Designing an antibody Fv against holo-[acyl-carrier-protein] synthase

A lone tryptophan, set in a helix among nonpolar and basic residues, marks this site on holo-[acyl-carrier-protein] synthase from Bacillales. All structures and binding outcomes here are computer predictions, not measurements.

Target: MIYGIGIDIQEITQFEEILHRQQDRFLRRIFTDQELSYCSRYNSPAQHLAARWAVKEAFLKAAGTGLRGGYRLADLEVSNLPSGKPELILHGQVREDMERAGVNVYISLSHSGDYAAGQVVLWTTVSVSCPCTG

Starting binder: VH: QVQLQQWGAGLLKPSETLSLTCGVYGESVSNSYWSWVRQPPGKRLEWIGEIFNGRPLYYHPSLKSRVTISLDMSKNQFSLNLTSVTAADTAVYFCARTATFSTLGSDPWGQGTLVTVSS VL: DIQMTQSPSFVSASVGDRVTITCRASQGIDDFLAWYQQKPGKAPKLVIYAADILQSGVPSRFSGSGSGTEFTLTISSLQPEDFATYYCQHYYKGYSFGQGTKLEIK

Predicted starting complex, target first:
Amino acid sequence: MIYGIGIDIQEITQFEEILHRQQDRFLRRIFTDQELSYCSRYNSPAQHLAARWAVKEAFLKAAGTGLRGGYRLADLEVSNLPSGKPELILHGQVREDMERAGVNVYISLSHSGDYAAGQVVLWTTVSVSCPCTG
Amino acid sequence: QVQLQQWGAGLLKPSETLSLTCGVYGESVSNSYWSWVRQPPGKRLEWIGEIFNGRPLYYHPSLKSRVTISLDMSKNQFSLNLTSVTAADTAVYFCARTATFSTLGSDPWGQGTLVTVSS
Amino acid sequence: DIQMTQSPSFVSASVGDRVTITCRASQGIDDFLAWYQQKPGKAPKLVIYAADILQSGVPSRFSGSGSGTEFTLTISSLQPEDFATYYCQHYYKGYSFGQGTKLEIK
Repeated sequence: MIYGIGIDIQEITQFEEILHRQQDRFLRRIFTDQELSYCSRYNSPAQHLAARWAVKEAFLKAAGTGLRGGYRLADLEVSNLPSGKPELILHGQVREDMERAGVNVYISLSHSGDYAAGQVVLWTTVSVSCPCTG
Repeated sequence: QVQLQQWGAGLLKPSETLSLTCGVYGESVSNSYWSWVRQPPGKRLEWIGEIFNGRPLYYHPSLKSRVTISLDMSKNQFSLNLTSVTAADTAVYFCARTATFSTLGSDPWGQGTLVTVSS
Repeated sequence: DIQMTQSPSFVSASVGDRVTITCRASQGIDDFLAWYQQKPGKAPKLVIYAADILQSGVPSRFSGSGSGTEFTLTISSLQPEDFATYYCQHYYKGYSFGQGTKLEIK
């Protein structure tokens, strides 16, 4: 059953401003080294970082915890499979909590024009006490 | 730039319901996390609760049974109701946007409302 | 349930002084710690979040440090506008403020 749903939209120029103003320490609180390295390969890394940020915010919305739930944003790592499909890899406390709750995470992200978007579906497995065919 | 304006009655009798409203200007109320905070005279700040998109995320444990925070998307407002007030609820009440990384460089608060509960 | 304790409760200092305020959490809060400045009759203003990240528009003379249970706010060269009450606040699975540190002109 659906445990939670979240969506977030980010203005890419906001991230361009962040990239110009903020120290590496700030970015590493949000993004893993792998995320930063992956996005830096593009001519305009801001749109790719904004999309990953939108996924992380969407996750927090889906989980219903906000930033104050004790989860680190860098523990919500967007990674790309060889096919190019993005997935969310959980680390630390958020991984432990989601595993304990039997929650699986599904994501999508995109960017177009001035905006980036991310969405998250949290799905929990439900044990059925009476097996049903069909 | 996001601005918050708050209003509501500032003088109450014991057992009445405190009701405050915060108007949000420059952003949709559905897009951010919103909080109510209070400060009794001469005492520390106390975080009352937080709401996102109609869902309360936090209520202070000592207030949870008496407090309701809600959104009105048609008026772009959010509100605080605190039932069965006593003199201990006398405080300055603030509405605020709860800071997130996406709101860097902005942390708007309302102007504050002194609420006095008479004896 | 996490209690925040500030030290000292009161500082008397002169313009140009270096001031350090400490905050202790009753249990580990990682870096989920903010510092607020409040002047009389005004709403609190966020100064530092994530223990050591300066909020936009806050002068660079302010700095924060710490993680876990022990945190500090430092003002490297005190200015007239810095006289205020300072609060630490955790945002780890809830919210709680310290009792405040009042910084007064000597």

Numbering runs sequentially along each chain. Binder residues are marked heavy or light, and unmarked residues are the target's. At the start, heavy F101 lies against the tryptophan, W53, while light-chain aspartates pair with R25, R29 and R72. Each mutant is compared with the parent sequence, the best design so far.

1. Is heavy Y33F harmful or helpful? Neither, by prediction. In CDR-H1, the tyrosine rests against G66, and phenylalanine keeps that contact while adding K61. The hydroxyl seems dispensable, but removing it brings no clear gain, so the parent sequence stays.

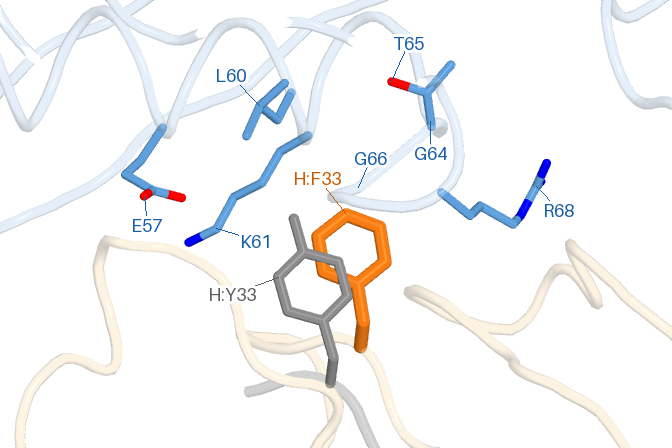
Heavy Y33F, with the old side chain gray, the new one orange and target residues, including K61 and G66, blue. Dashes in these pictures mark polar contacts in a single prediction; some don't hold up in repeat predictions, and the text doesn't count them.

2. In what direction, if any, would heavy Y33R move binding? Downward, the model predicts. A ring lying on G66 gives way to a positive charge near R68, which probably repels it. The binder shifts, losing the contacts of heavy L104 with I18 and light Y92 with G70, along with the backbone hydrogen bond between light K93 and R68.

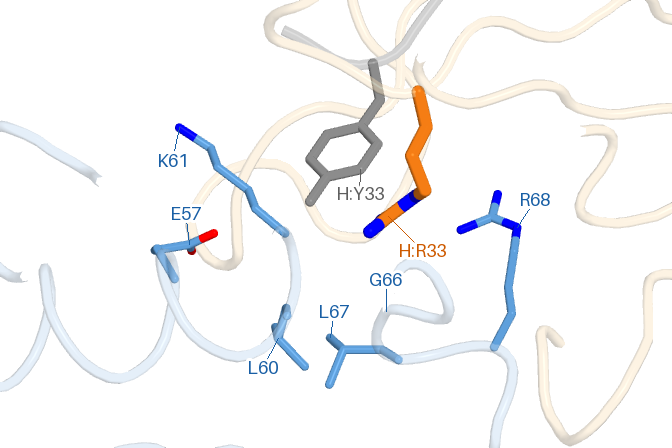
Heavy Y33R, with target G66 and R68.

3. Suppose the mutant with heavy N31S, Y33F and A99L plus light I53F is said to outdo the parent sequence. Agree or disagree? Agree: it is predicted to bind better, and all four edits carry forward. Heavy S31 gains a backbone hydrogen bond to K61, and heavy F33 extends from G66 to K61, G64 and T65. In CDR-H3, heavy L99 presses on L67, which alanine only grazes, while light F53 in CDR-L2 retains F26 and R29. Fuller packing may explain the gain, but no single edit can take the credit.

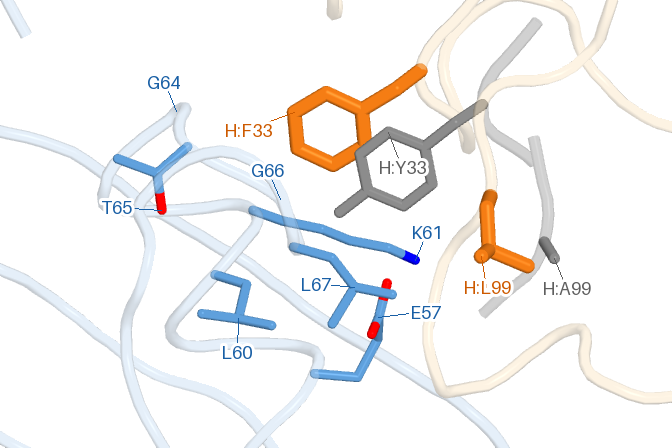
Heavy Y33F and A99L, with target K61, G66 and L67.

4. Would heavy F101G compromise the binder's hold? Yes, the predicted hold weakens. This CDR-H3 phenylalanine sits among I30, W53, L67 and L73, whereas glycine scarcely reaches W53. Emptying that hydrophobic pocket apparently costs more than a new contact between light D31 and R29 returns.

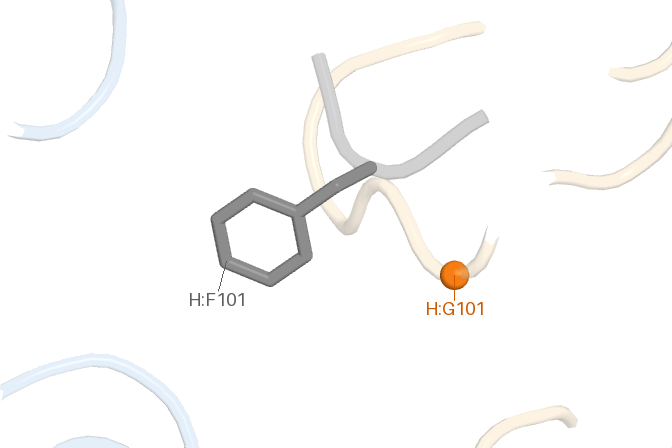
Heavy F101G, with the old binder laid onto the new pose and no target residue near enough to draw.

5. How would you characterise the effect of light Y91S? Very unfavourable: predicted binding suffers greatly. The CDR-L3 tyrosine leans on L67, but serine only brushes L67 and R68. Heavy S31 and F33 also let go of K61, and the latter of G64, although heavy T100 gains a hydrogen bond to E57 and heavy L104 meets L67. The ring may help seat both chains.

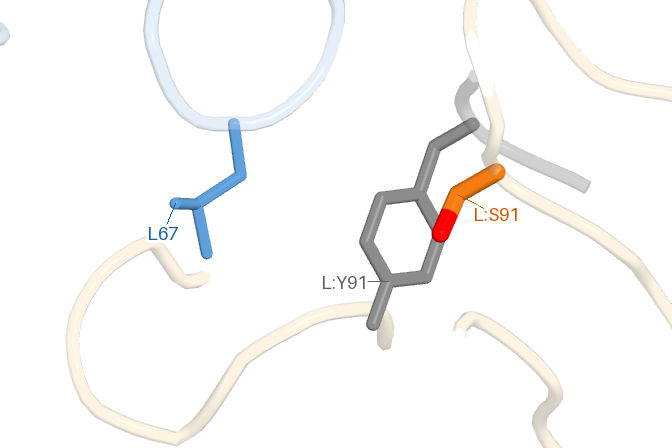
Light Y91S, with target L67.

6. Does heavy S106N help or harm? Apparently neither, as computed binding is about equal. Neither serine nor asparagine makes a lasting target contact from this CDR-H3 position, which probably explains the indifference. The edit is not kept.

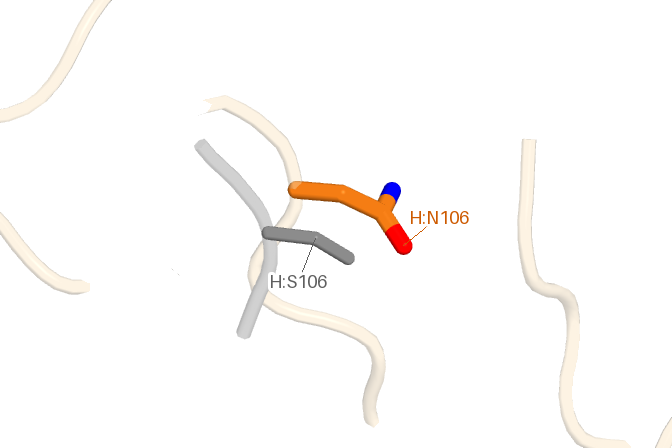
Heavy S106N, with no target residue near enough to draw.

7. Which way, if any, would heavy F101M move binding? Upward in the prediction, and this mutant becomes the parent sequence. Methionine keeps W53 and L73, gives up I30 and L67, and adds K56, E57 and L60, plus a backbone hydrogen bond to E57. A flexible nonpolar side chain plausibly follows this helix more closely than a rigid ring can.

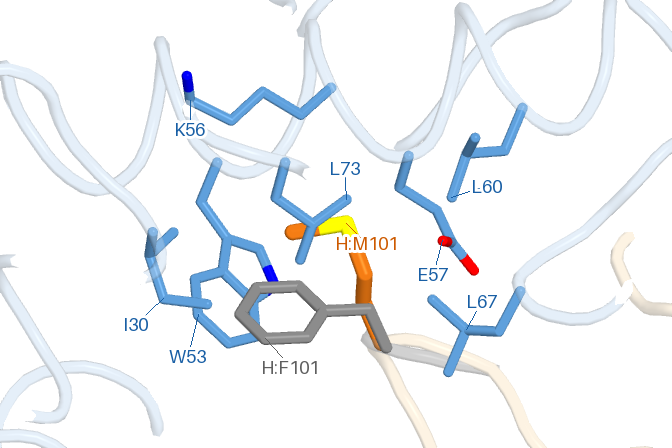
Heavy F101M, with target W53, K56, E57, L60 and L73.

8. The mutant with heavy F33A and light F53S, L54T and Y91V beats the parent sequence: agree or disagree? Disagree; it is predicted to bind far worse. Beforehand, heavy F33 covers K61 and G66, light F53 covers F26 and R29, light Y91 meets L67, and light L54 has a backbone hydrogen bond to Q22. The mutant cannot be placed reliably, so its contacts are unknown. Losing three rings at once probably removes too much packing surface.

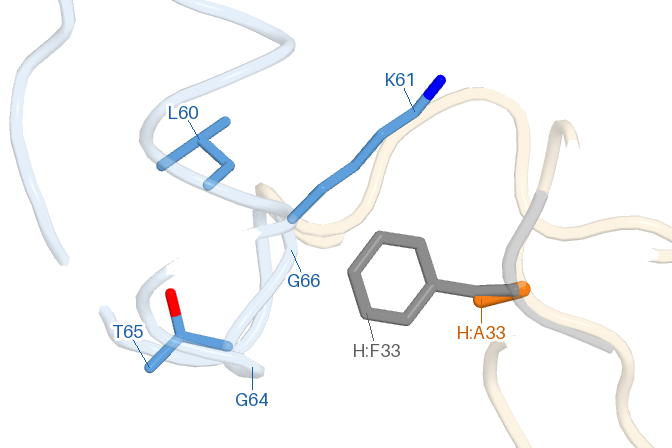
Heavy F33A, with the mutant laid onto the earlier design's pose beside target K61 and G66.

9. Is light Y91L likely to loosen the binder's grip? Yes, and severely, according to the model. Leucine is hydrophobic, yet it only skims L67 and R68 where tyrosine sits firmly on L67. The binder moves, parting heavy L99 from L67, heavy M101 from L60 and heavy L104 from W53, despite some new contacts elsewhere. Taken with the serine result, this suggests that the position needs tyrosine's reach or flat shape.

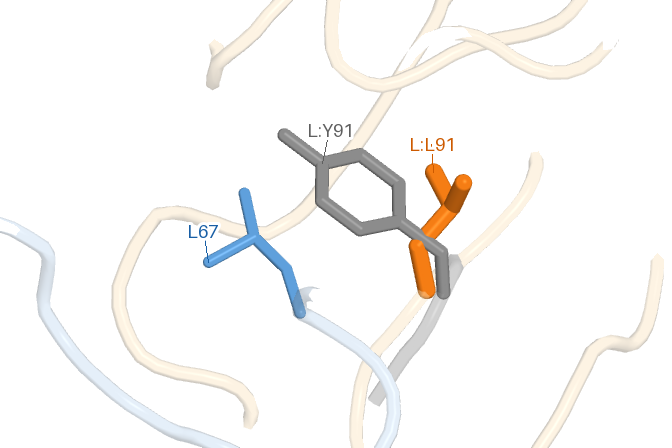
Light Y91L, with target L67.

10. How is the effect of heavy S102R best described? Neutral: predicted binding is essentially unaltered, and serine stays. From CDR-H3, serine hardly touches D8 and E57, while arginine forms a salt bridge with D8 and a hydrogen bond to the backbone of I9. It also brings its positive charge close to K61, which may cancel those gains.

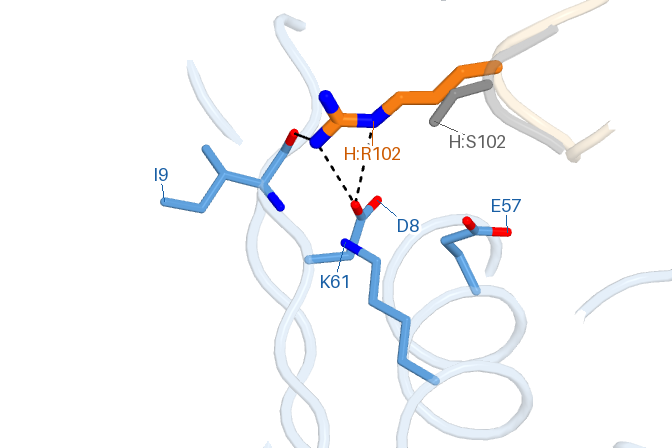
Heavy S102R, with target D8, I9, E57 and K61.

11. Is heavy T100V with light D52L and F53L harmful or helpful? Very harmful, the prediction suggests. Light L52 still touches R29 but lacks the aspartate's salt bridges to R25 and R29, and light L53 keeps F26 while losing R29. Heavy V100, like the threonine, makes only marginal contact. The binder shifts toward I9, Q10 and E11, losing contacts with W53 and K56 and a backbone hydrogen bond to R29. Lost charge pairing may contribute, but the edits cannot be separated.

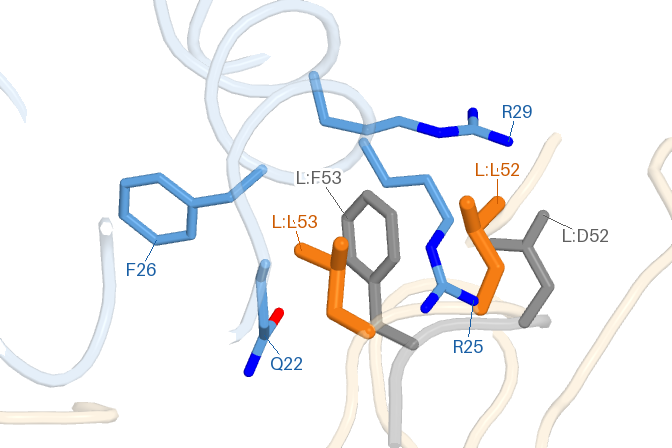
Light F53L and D52L, with target R25, F26 and R29.

12. Where, if anywhere, would heavy T100S, L104F and D107H take binding? Upward, as modelled, and all three CDR-H3 edits enter the parent sequence. Heavy S100 turns a glancing contact with E57 into a hydrogen bond, although heavy M101 loses its backbone bond to that residue. Heavy F104 spans W53 and L67, where leucine meets only W53. Heavy position 107 has no stable target contact before or after. The new bond and the broader ring are both plausible contributors.

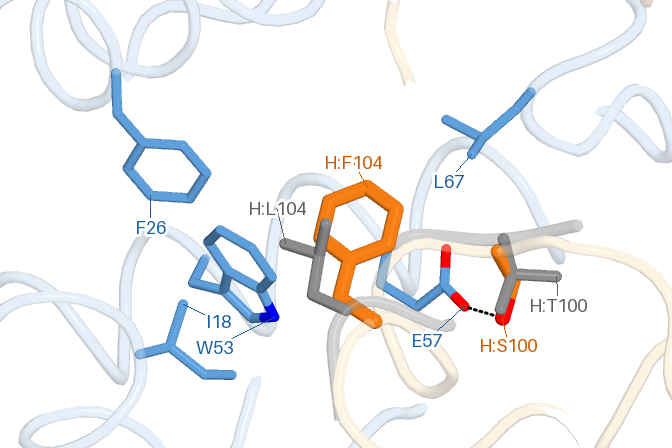
Heavy L104F and T100S, with target W53, E57 and L67.

13. The heavy M101H mutant is a better binder than the parent sequence: agree or disagree? Disagree; its computed binding is worse. Histidine holds W53 and L73 and picks up L67, but forfeits K56, E57 and L60. Heavy F104 also loses L67, while heavy S102 gains E57. A stiffer, more polar side chain seems to fit this pocket less well than methionine.

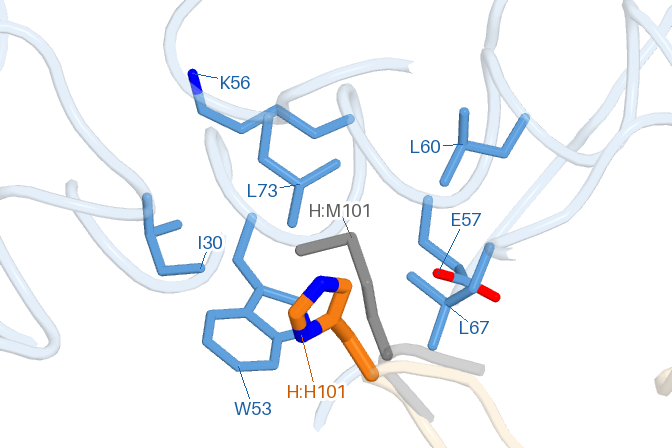
Heavy M101H, with target W53, K56, E57, L60, L67 and L73.

14. Would light Y49L, D52W, K93Q and G94D together compromise the hold? Unlikely; it is expected to stay about the same, and none is kept. Light W52 trades two salt bridges for packing against R25, and light Q93 preserves the backbone hydrogen bond to R68, which needs no particular side chain. Light positions 49, in the framework, and 94 remain peripheral. Elsewhere, gains for heavy F33 and L99 may offset losses for heavy F104 and light A50. In this combination, at least, the two salt bridges appear replaceable.

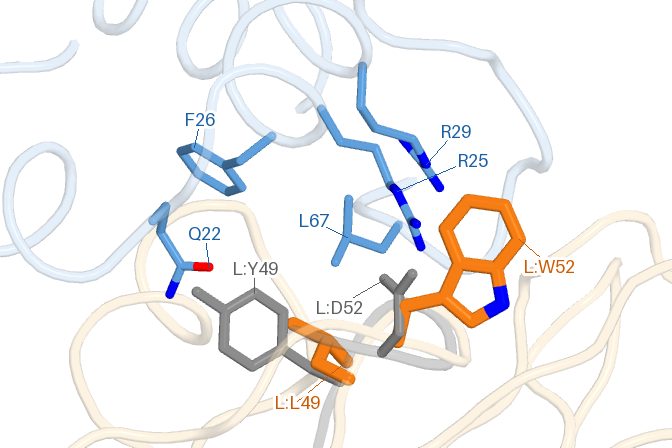
Light D52W and Y49L, with target Q22, R25, F26, R29 and L67.

15. How would you sum up the effect of heavy F33L and M101Y with light F53L and L54Y? Unfavourable: modelled binding suffers. Heavy L33 loses K61 and only grazes G66, while heavy Y101, like histidine, swaps K56, E57 and L60 for L67. Light L53 exchanges R29 for Q22, and light Y54 adds packing and a backbone hydrogen bond at R21. The heavy-chain losses may outweigh those additions, though no edit is tested alone.

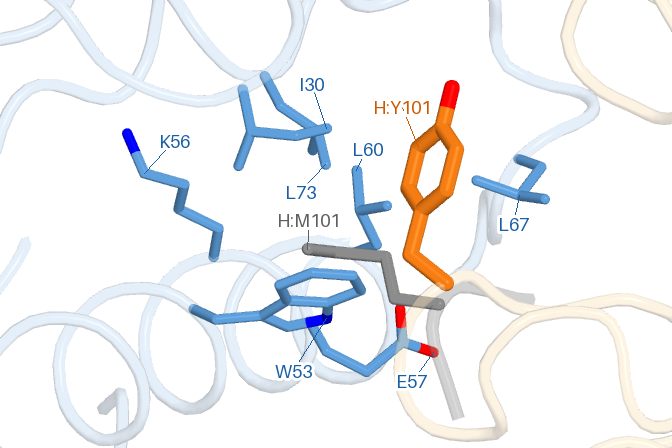
Heavy M101Y, with target W53, K56, E57, L60, L67 and L73.

16. Do heavy S100W and S102R with light F32N and A50D help or harm? They harm predicted binding greatly. In the parent sequence, heavy S100 hydrogen-bonds to E57, heavy S102 brushes it, light F32 in CDR-L1 rests on G70, and light A50 has a backbone hydrogen bond to R29. No dependable arrangement emerges for the mutant, so contacts cannot settle the cause. Since heavy S102R alone is neutral in an earlier parent sequence, suspicion leans toward the other edits, such as a bulky tryptophan replacing a small serine.

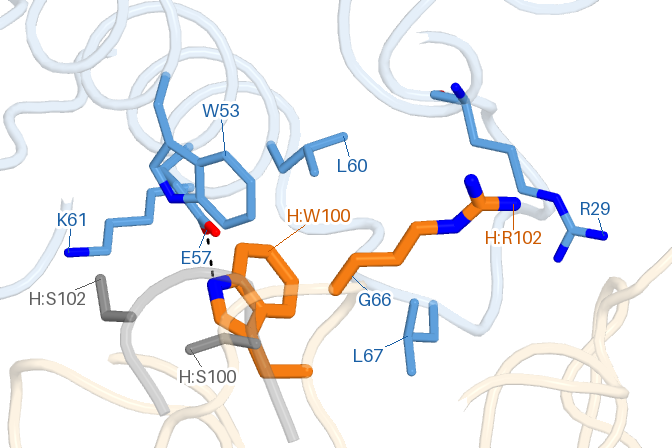
Heavy S100W and S102R, with target W53, E57, K61 and L67.

The best design overall is mutant 12, which is predicted to bind far better than the start and has a confidently modelled interface. It carries heavy N31S, Y33F, A99L, T100S, F101M, L104F and D107H, plus light I53F.

Final binder: VH: QVQLQQWGAGLLKPSETLSLTCGVYGESVSSSFWSWVRQPPGKRLEWIGEIFNGRPLYYHPSLKSRVTISLDMSKNQFSLNLTSVTAADTAVYFCARTLSMSTFGSHPWGQGTLVTVSS VL: DIQMTQSPSFVSASVGDRVTITCRASQGIDDFLAWYQQKPGKAPKLVIYAADFLQSGVPSRFSGSGSGTEFTLTISSLQPEDFATYYCQHYYKGYSFGQGTKLEIK

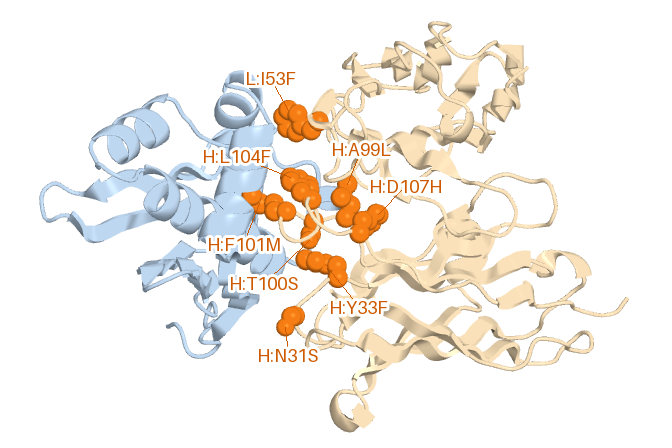
The whole final complex, with the target pale blue, the binder pale orange and side chains that differ from the start as orange spheres.

The predictions favour a binder that fills the hydrophobic surface around W53 and L67 with well-matched shapes. The clearest preferences are flexible methionine at heavy 101, reaching K56, E57 and L60, and tyrosine at light 91, against L67. Grouped edits also support, less directly, leucine at heavy 99, phenylalanine at heavy 104 and a small hydrogen-bonding residue at heavy 100, facing E57.

Around that core, the favoured design places aromatic rings at heavy 33, against K61 and G66, and at light 53, against F26 and R29. Aspartates at light 30, 31 and 52 meet the target's arginines, although tryptophan can stand in at light 52 in one combination. The predictions argue against emptying the pocket at heavy 101 or putting a polar ring there, shrinking light Y91, placing a positive charge at heavy 33 near R68, and removing several interface rings together.